The binder covers a surface of loops and short helical stretches on a beta-lactamase domain protein from Thermomicrobia, where nonpolar patches lie among charged side chains. All structures and binding effects here are computed rather than measured, and may be mistaken.

Target sequence: MRLTVLGGAAASPNPGQGCSSYLVESDGVRVLLDCGSDTFSTLRSVTDFRAIETILISHVHSDHTLDLVPYRYGLKYAPGGPSRPIPLWMPPGGEDFLHGLAAAFSTNADEVRSFFDVFAVREYDPQRPAEIGPFAIRFHRTKHFIPCWAMRLEMDGRSLVYLADTGPDQALVDFSRDADLLICEGTHINPPPEPAGHLTARQAGEIAAAAGARKLLLTHLWAELGFDRYRQEAESVFSPVVIAEPKLVIEV

Starting minibinder, 64 residues: MSDMSPEQKEMLRDLLKARAVLLQMEIQGMVDYGYSLNHPEVRRLREDKADVKEALRELAELMA

The two are predicted to dock like this:
């Protein structure tokens, strides 16, 4: 199982770094986890964007969804001919969200209905396990400002856990148990006032340690706070820690 | 709203449906964090959602 990072910025892109998007590959099957702001151009630099088996969206915040718009234009208009509709798995309520997003770019009802028809859109049931190619997928509801789901991908005894966006939640340790790769946000250096919809880098390290993860990919970071400082905070409680950056490849 | 074209009514419906889902998502997020239904922000969100759902009902009757 191979992970390619397509971004790793927080709510807004960093210089040269888009928001949340991660490419997971095995046995010629490509799964895209989130499609955040400024990540589609990076996706095109590392793989054929028409060959994505499925796109999974954790929640509808723009730093996880906004590049679905340029992706739609690429599939519809880019030279190289048409492609089959790419399966797009939205969280519950995501179909109505996409219609609203389409309406912002459309001048008539037919355009709204067809805007995202380059995708085969469906809503996943987070209470049921799913399968995409060789991947078995489970979901966990995170503690975030809107409904958000962490995802655990398993294949051939290997595991990758993407926590998406979350504040502190003890249940994340059990969901992340023995992960070969834990992808965990560390948005803050210092804890914000309650309620927290995000983690500190130290809290991400604490989850990785308590879960027995083999590696932490620390992501959802503000460049202004200093990547070395984020690393030092997580490494105070867990090792090894890798800082997310565009085109970074991790073998799982 | 009654003098909008059928096409304009459909587009308004889609925007109102998107608004309702976003309001529900925020309500659910706050409730999951343990906010009381009496919390001022949760009450505001619920009132806004009720207004949007009423607009959707009115629009559905005009489109019938």
């Amino acid at each position: 199982m191979r992970l390619t990072v397509l971004g790793g910025a927080a709510a807004s892109p960093n210089p040269g770094q888009g928001c949340s998007s991660y490419l997971v590959e095995s046995d010629g099957v490509r799964v895209l986890l989130d499609c955040g702001s400024d990540t589609f151009s990076t996706l095109r630099s590392v793989t054929d964007f028409r060959a994505i088996e499925t796109i999974l969206i954790s929640h509808v915040h723009s730093d996880h969804t906004l590049d679905l718009v340029p992706y739609r234009y690429g599939l519809k208009y880019a030279p190289g001919g048409p492609s089959r509709p790419i399966p797009l798995w939205m969280p519950p309520g995501g179909e109505d969200f996409l219609h609203g997003l389409a309406a912002a770019f459309s001048t008539n009802a037919d355009e709204v209905r067809s805007f995202f028809d380059v995708f085969a859109v469906r809503e996943y049931d987070p209470q049921r396990p799913a399968e995409i190619g060789p991947f078995a997928i489970r979901f966990h509801r995170t503690k975030h400002f809107i409904p958000c789901w962490a995802m655990r991908l398993e294949m051939d005894g290997r595991s990758l856990v993407y926590l998406a966006d979350t504040g502190p939640d003890q249940a994340l340790v059990d969901f992340s148990r023995d992960a070969d790769l834990l992808i965990c946000e560390g948005t803050h250096i210092n804890p914000p006032p309650e309620p927290a919809g995000h983690l500190t880098a130290r809290q991400a390290g604490e989850i990785a340690a308590a879960a027995g993860a083999r590696k932490l990919l620390l992501t959802h970071l503000w460049a202004e706070l200093g990547f070395d400082r984020y690393r030092q905070e997580a490494e105070s409680v867990f090792s090894p820690v890798v800082i997310a950056e565009p085109k970074l490849v991790i073998e799982v | 709203m009654s003098d909008m074209s059928p096409e304009q009514k459909e587009m308004l419906r889609d925007l109102l449906k998107a608004r309702a889902v976003l309001l529900q998502m925020e309500i659910q997020g706050m409730v999951d964090y343990g906010y009381s239904l009496n919390h001022p922000e949760v009450r505001r969100l619920r009132e806004d959602k009720a207004d949007v759902k009423e607009a959707l009902r009115e629009l559905a009757e005009l489109m019938a």

The binder's first helix runs from target Asn108 and Ala109, past Gly93 and Asp96, to the target loops around His144 and Pro195. Each mutant is made from and compared with the reference, the best design so far.

## Mutant 1: Glu7→Asp

Binder Glu7→Asp greatly improves predicted binding and becomes the reference. Early in the first helix, both residues rest against target Asn108 and hydrogen-bond to the Ala109 backbone. Farther along, binder Tyr33 gains contact with target Phe145. The shorter side chain may hold the same hydrogen bond with less loss of flexibility, though the contacts hardly explain so large a gain.

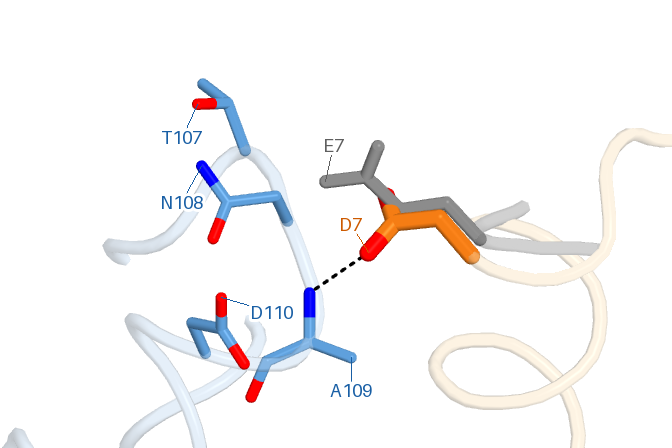
Glu7→Asp beside target Asn108 and Ala109, with the old side chain gray, the new one orange and target residues blue. Throughout, dashed lines are the polar contacts of just the one model drawn; the discussion ignores those that don't recur across predictions.

## Mutant 2: Tyr33→Arg

Predicted binding is sharply reduced by binder Tyr33→Arg. At the helix's far end, tyrosine lies against target Lys143, His144, Phe145, Pro195 and Ala196 and hydrogen-bonds to the backbone of these loops. The arginine mutant cannot be placed reliably, so its contacts are unknown. A positive charge may be unwelcome near target Lys143.

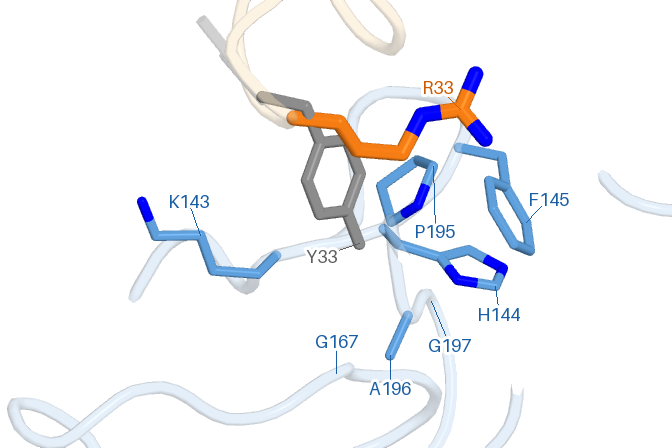
Tyr33→Arg, overlaid on the reference pose, among target Lys143, His144, Phe145 and Pro195.

## Mutant 3: Asp32→Pro

With binder Asp32→Pro, predicted binding is greatly reduced. A salt bridge to target Arg141 gives way to simple contact with Lys143. Binder Asp7 also loses its hold on target Asn108 and Ala109, and new contacts elsewhere do not compensate. Proline removes the charge and probably distorts the helix, and either could account for the loss.

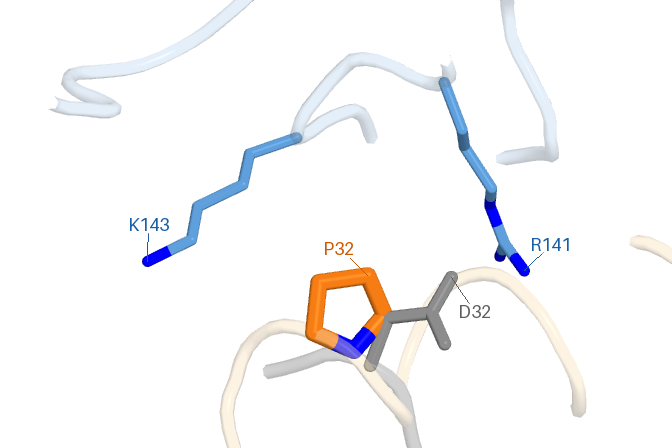
Asp32→Pro with target Arg141 and Lys143.

## Mutant 4: Lys17→Leu

Binder Lys17→Leu reduces predicted binding. Midway along the helix, both side chains only graze target Asp96, so the contacts offer little explanation. Losing a loose attraction between opposite charges might matter in this reference.

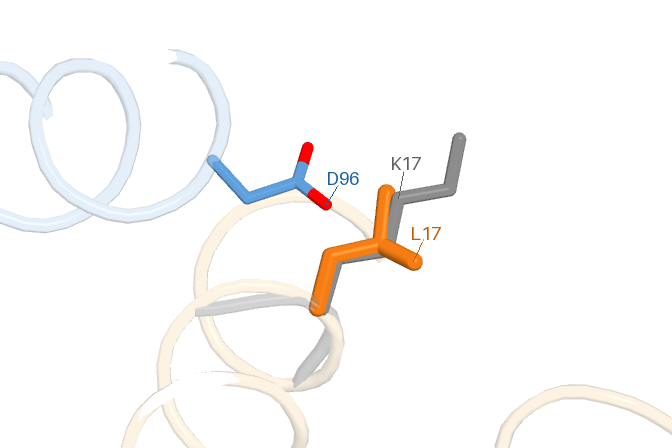
Lys17→Leu near target Asp96.

## Mutant 5: Tyr33→Asp

A large reduction in predicted binding follows binder Tyr33→Asp. Tyrosine's packing and backbone hydrogen bonds disappear, leaving aspartate just brushing target His144. Since arginine also fares badly, this site may disfavor charge of either sign.

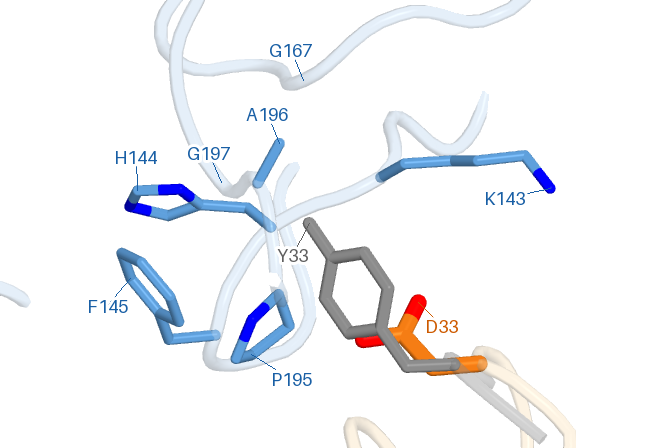
Tyr33→Asp among target Lys143, His144, Phe145 and Pro195.

## Mutant 6: Leu22→Pro

Binder Leu22→Pro leaves predicted binding much reduced. Leucine makes only marginal contact with target Val60 and Phe97, yet the mutant has no dependable bound arrangement. Proline lacks the backbone hydrogen that a helix needs, so it likely disrupts the scaffold presenting the other interface residues.

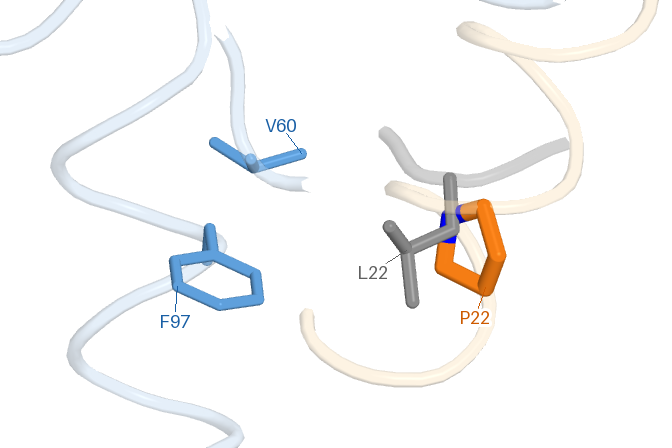
Leu22→Pro with target Val60 and Phe97.

## Mutant 7: Gly29→His

For binder Gly29→His, predicted binding is strongly reduced. Glycine skims target His144, Phe145 and Ile146, whereas the histidine mutant's position on the target is uncertain. There may be too little room for a ring where the helix passes this loop.

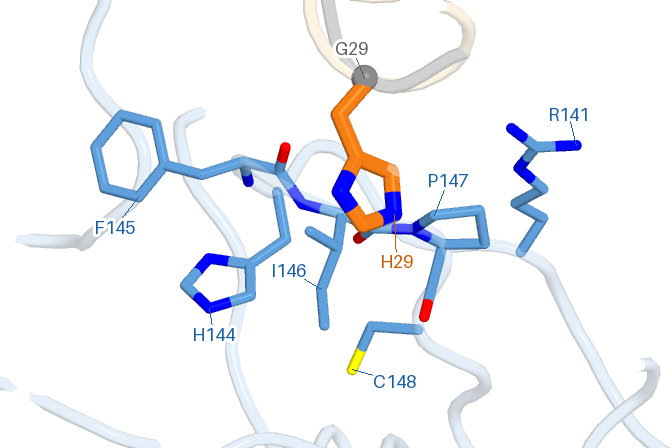
Gly29→His, overlaid on the reference pose, beside target His144, Phe145, Ile146 and Pro147.

## Mutant 8: Gln28→Glu

Predicted binding is improved by binder Gln28→Glu, which joins Asp7 in the reference. Glutamate keeps glutamine's contact with target Pro147 and adds a salt bridge to Arg141, already a partner of binder Asp32. Adding a complementary charge with almost no change of shape plausibly explains the gain. Elsewhere, binder Asp14 reaches target Val112 and binder Asp32 gains a backbone hydrogen bond to target Lys143, while binder Tyr35 leaves target Pro195.

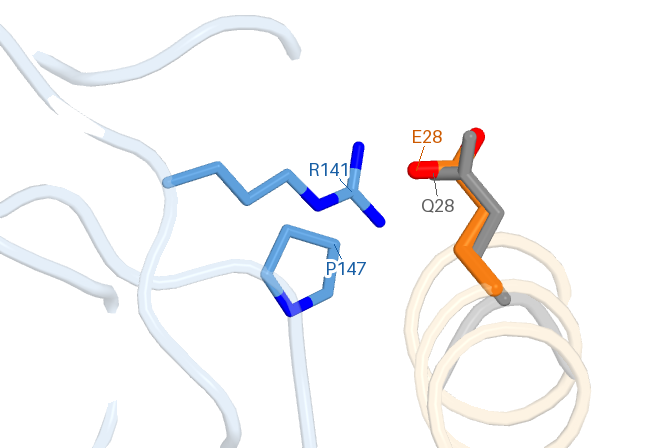
Gln28→Glu with target Arg141 and Pro147.

## Mutant 9: Asp14→Tyr

Binder Asp14→Tyr improves predicted binding by a wide margin and is carried forward. Aspartate contacts only target Val112. Tyrosine spreads across target His99, Ala109, Val112 and Arg113 and hydrogen-bonds to Arg113, although binder Met11 loses contact with target Thr107. The broad ring probably buries a helical patch that the small acid cannot cover.

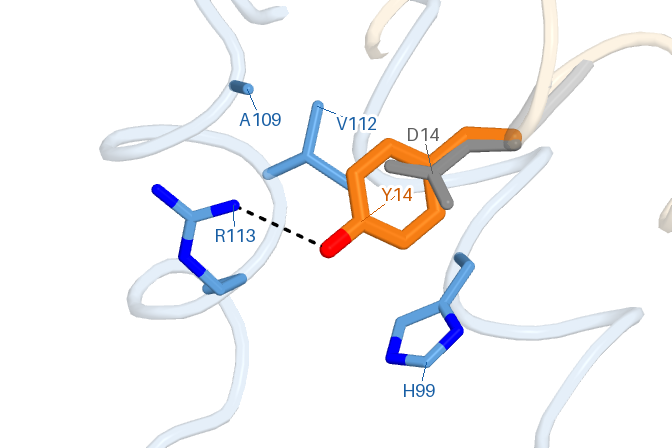
Asp14→Tyr against target His99, Ala109, Val112 and Arg113.

## Mutant 10: Asp7→Thr

With binder Asp7→Thr, predicted binding is reduced, so aspartate stays. Threonine scarcely reaches target Asn108 and Ala109 and loses the hydrogen bond to the Ala109 backbone, though binder Met11 regains target Thr107. A carboxylate seems better suited here, since both glutamate and aspartate make that bond.

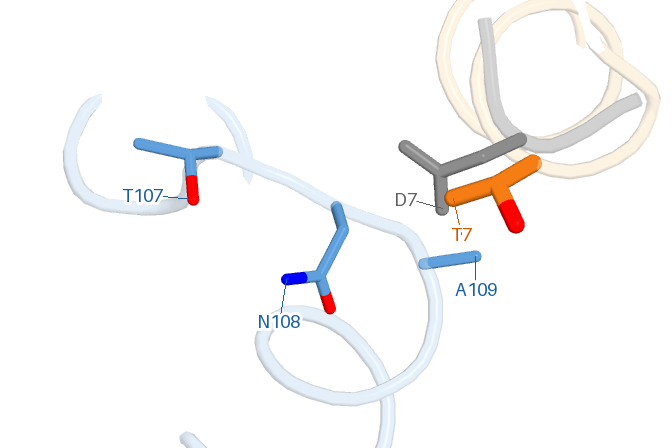
Asp7→Thr beside target Thr107, Asn108 and Ala109.

## Mutant 11: Lys17→Leu

On the current reference, binder Lys17→Leu leaves predicted binding essentially unchanged and is not kept. Lysine now lies against target Asp96, as does leucine. The same mutation was costly before Glu28 and Tyr14 entered the binder, which suggests that its effect depends on the surrounding interface.

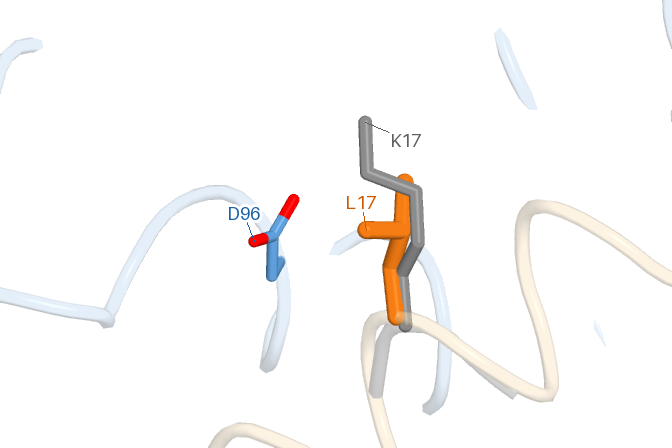
Lys17→Leu next to target Asp96.

## Mutant 12: Gly29→Tyr

Predicted binding is heavily reduced by binder Gly29→Tyr. The ring presses on target His144 and Phe145, which glycine only approaches, and binder Lys17 gains a salt bridge to target Asp96. However, binder Met25, Asp32 and Tyr33 lose interactions with target Gly93, Lys143 and His144, respectively. Together with the histidine result, this suggests that bulk here unseats the helix.

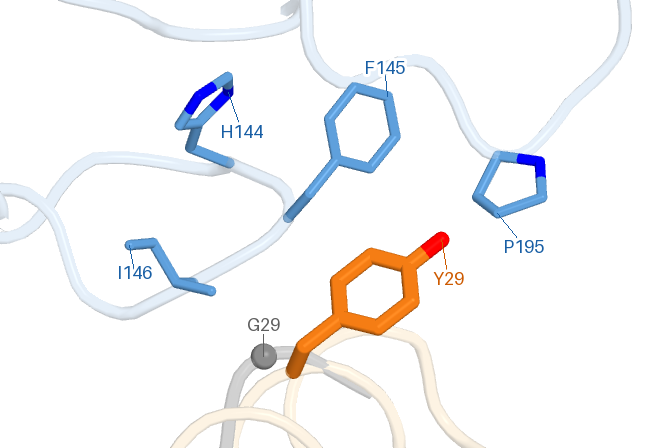
Gly29→Tyr among target His144, Phe145, Ile146 and Pro195.

## Mutant 13: Tyr33→Ser

After binder Tyr33→Ser, predicted binding is about the same, and the reference keeps tyrosine. Serine retains only the contact with target Pro195, giving up the other packing and the backbone hydrogen bonds. The contacts do not explain this tolerance. A neutral hydroxyl may be acceptable where charge is not, but arginine and aspartate were tested on an earlier reference, which may have depended more on this site.

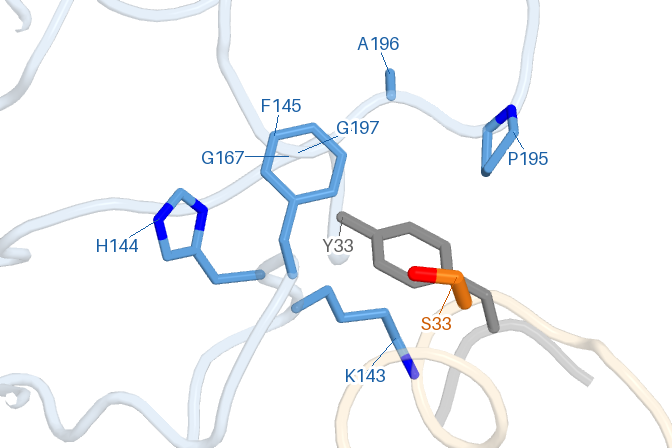
Tyr33→Ser among target Lys143, His144, Phe145 and Pro195.

## Mutant 14: Met25→Asp

Binder Met25→Asp has little effect on predicted binding and is not adopted. Methionine spans target Val60, Gly93, Ile146 and Pro147, while aspartate reaches only Ile146 and Pro147. An acid would ordinarily be costly on such a nonpolar patch, and the contacts do not show why it is tolerated.

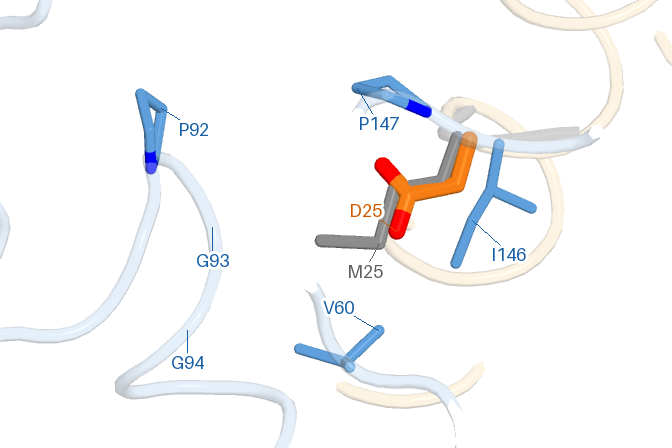
Met25→Asp with target Val60, Gly93, Ile146 and Pro147.

## Mutant 15: Tyr14→Phe

Predicted binding is effectively unchanged by binder Tyr14→Phe, so tyrosine remains. Phenylalanine covers the same target residues, His99, Ala109, Val112 and Arg113, without the hydrogen bond to Arg113. Removing only the hydroxyl points to the ring as the main source of the gain over aspartate.

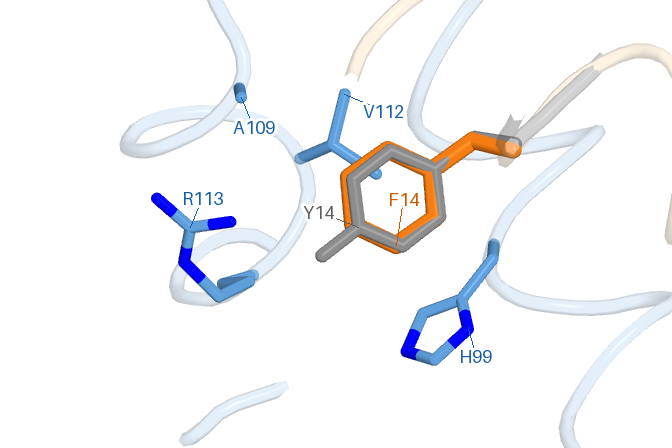
Tyr14→Phe against target His99, Ala109, Val112 and Arg113.

## The resulting design

The best design combines Glu7→Asp, Asp14→Tyr and Gln28→Glu. Its interface is modelled with confidence, and its predicted binding is greatly improved over the start.

Final sequence: MSDMSPDQKEMLRYLLKARAVLLQMEIEGMVDYGYSLNHPEVRRLREDKADVKEALRELAELMA

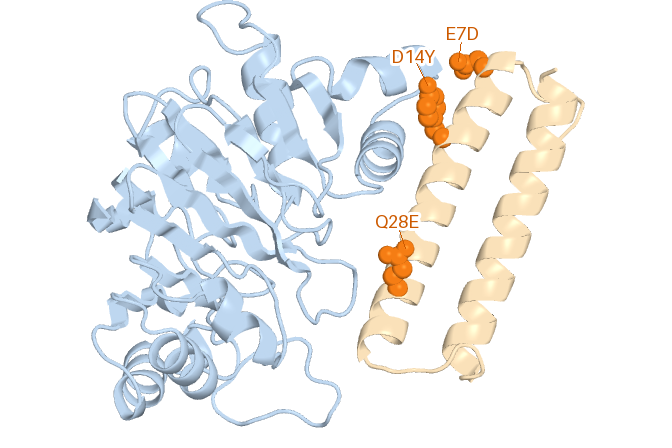
The whole final complex, with the target pale blue, the binder pale orange and the side chains that differ from the start as orange spheres.

## What this target wants

The predictions favor an unbroken binder helix with aspartate at position 7, bonding to the target's Ala109 backbone, and an aromatic ring at 14, covering the patch around target Val112. They also favor acids at binder positions 28 and 32, facing target Arg141. Binder Glu10, Met11, Leu15 and Val21 add modelled contacts but are untested.

In the later reference, binder position 17 accepts leucine, 25 accepts aspartate and 33 accepts serine, so an extensive contact is not necessarily an essential one. The predictions favor keeping glycine at 29 and a neutral side chain at 33. They argue against bulky rings at 29, charge at 33 and proline within the helix at 22 or 32.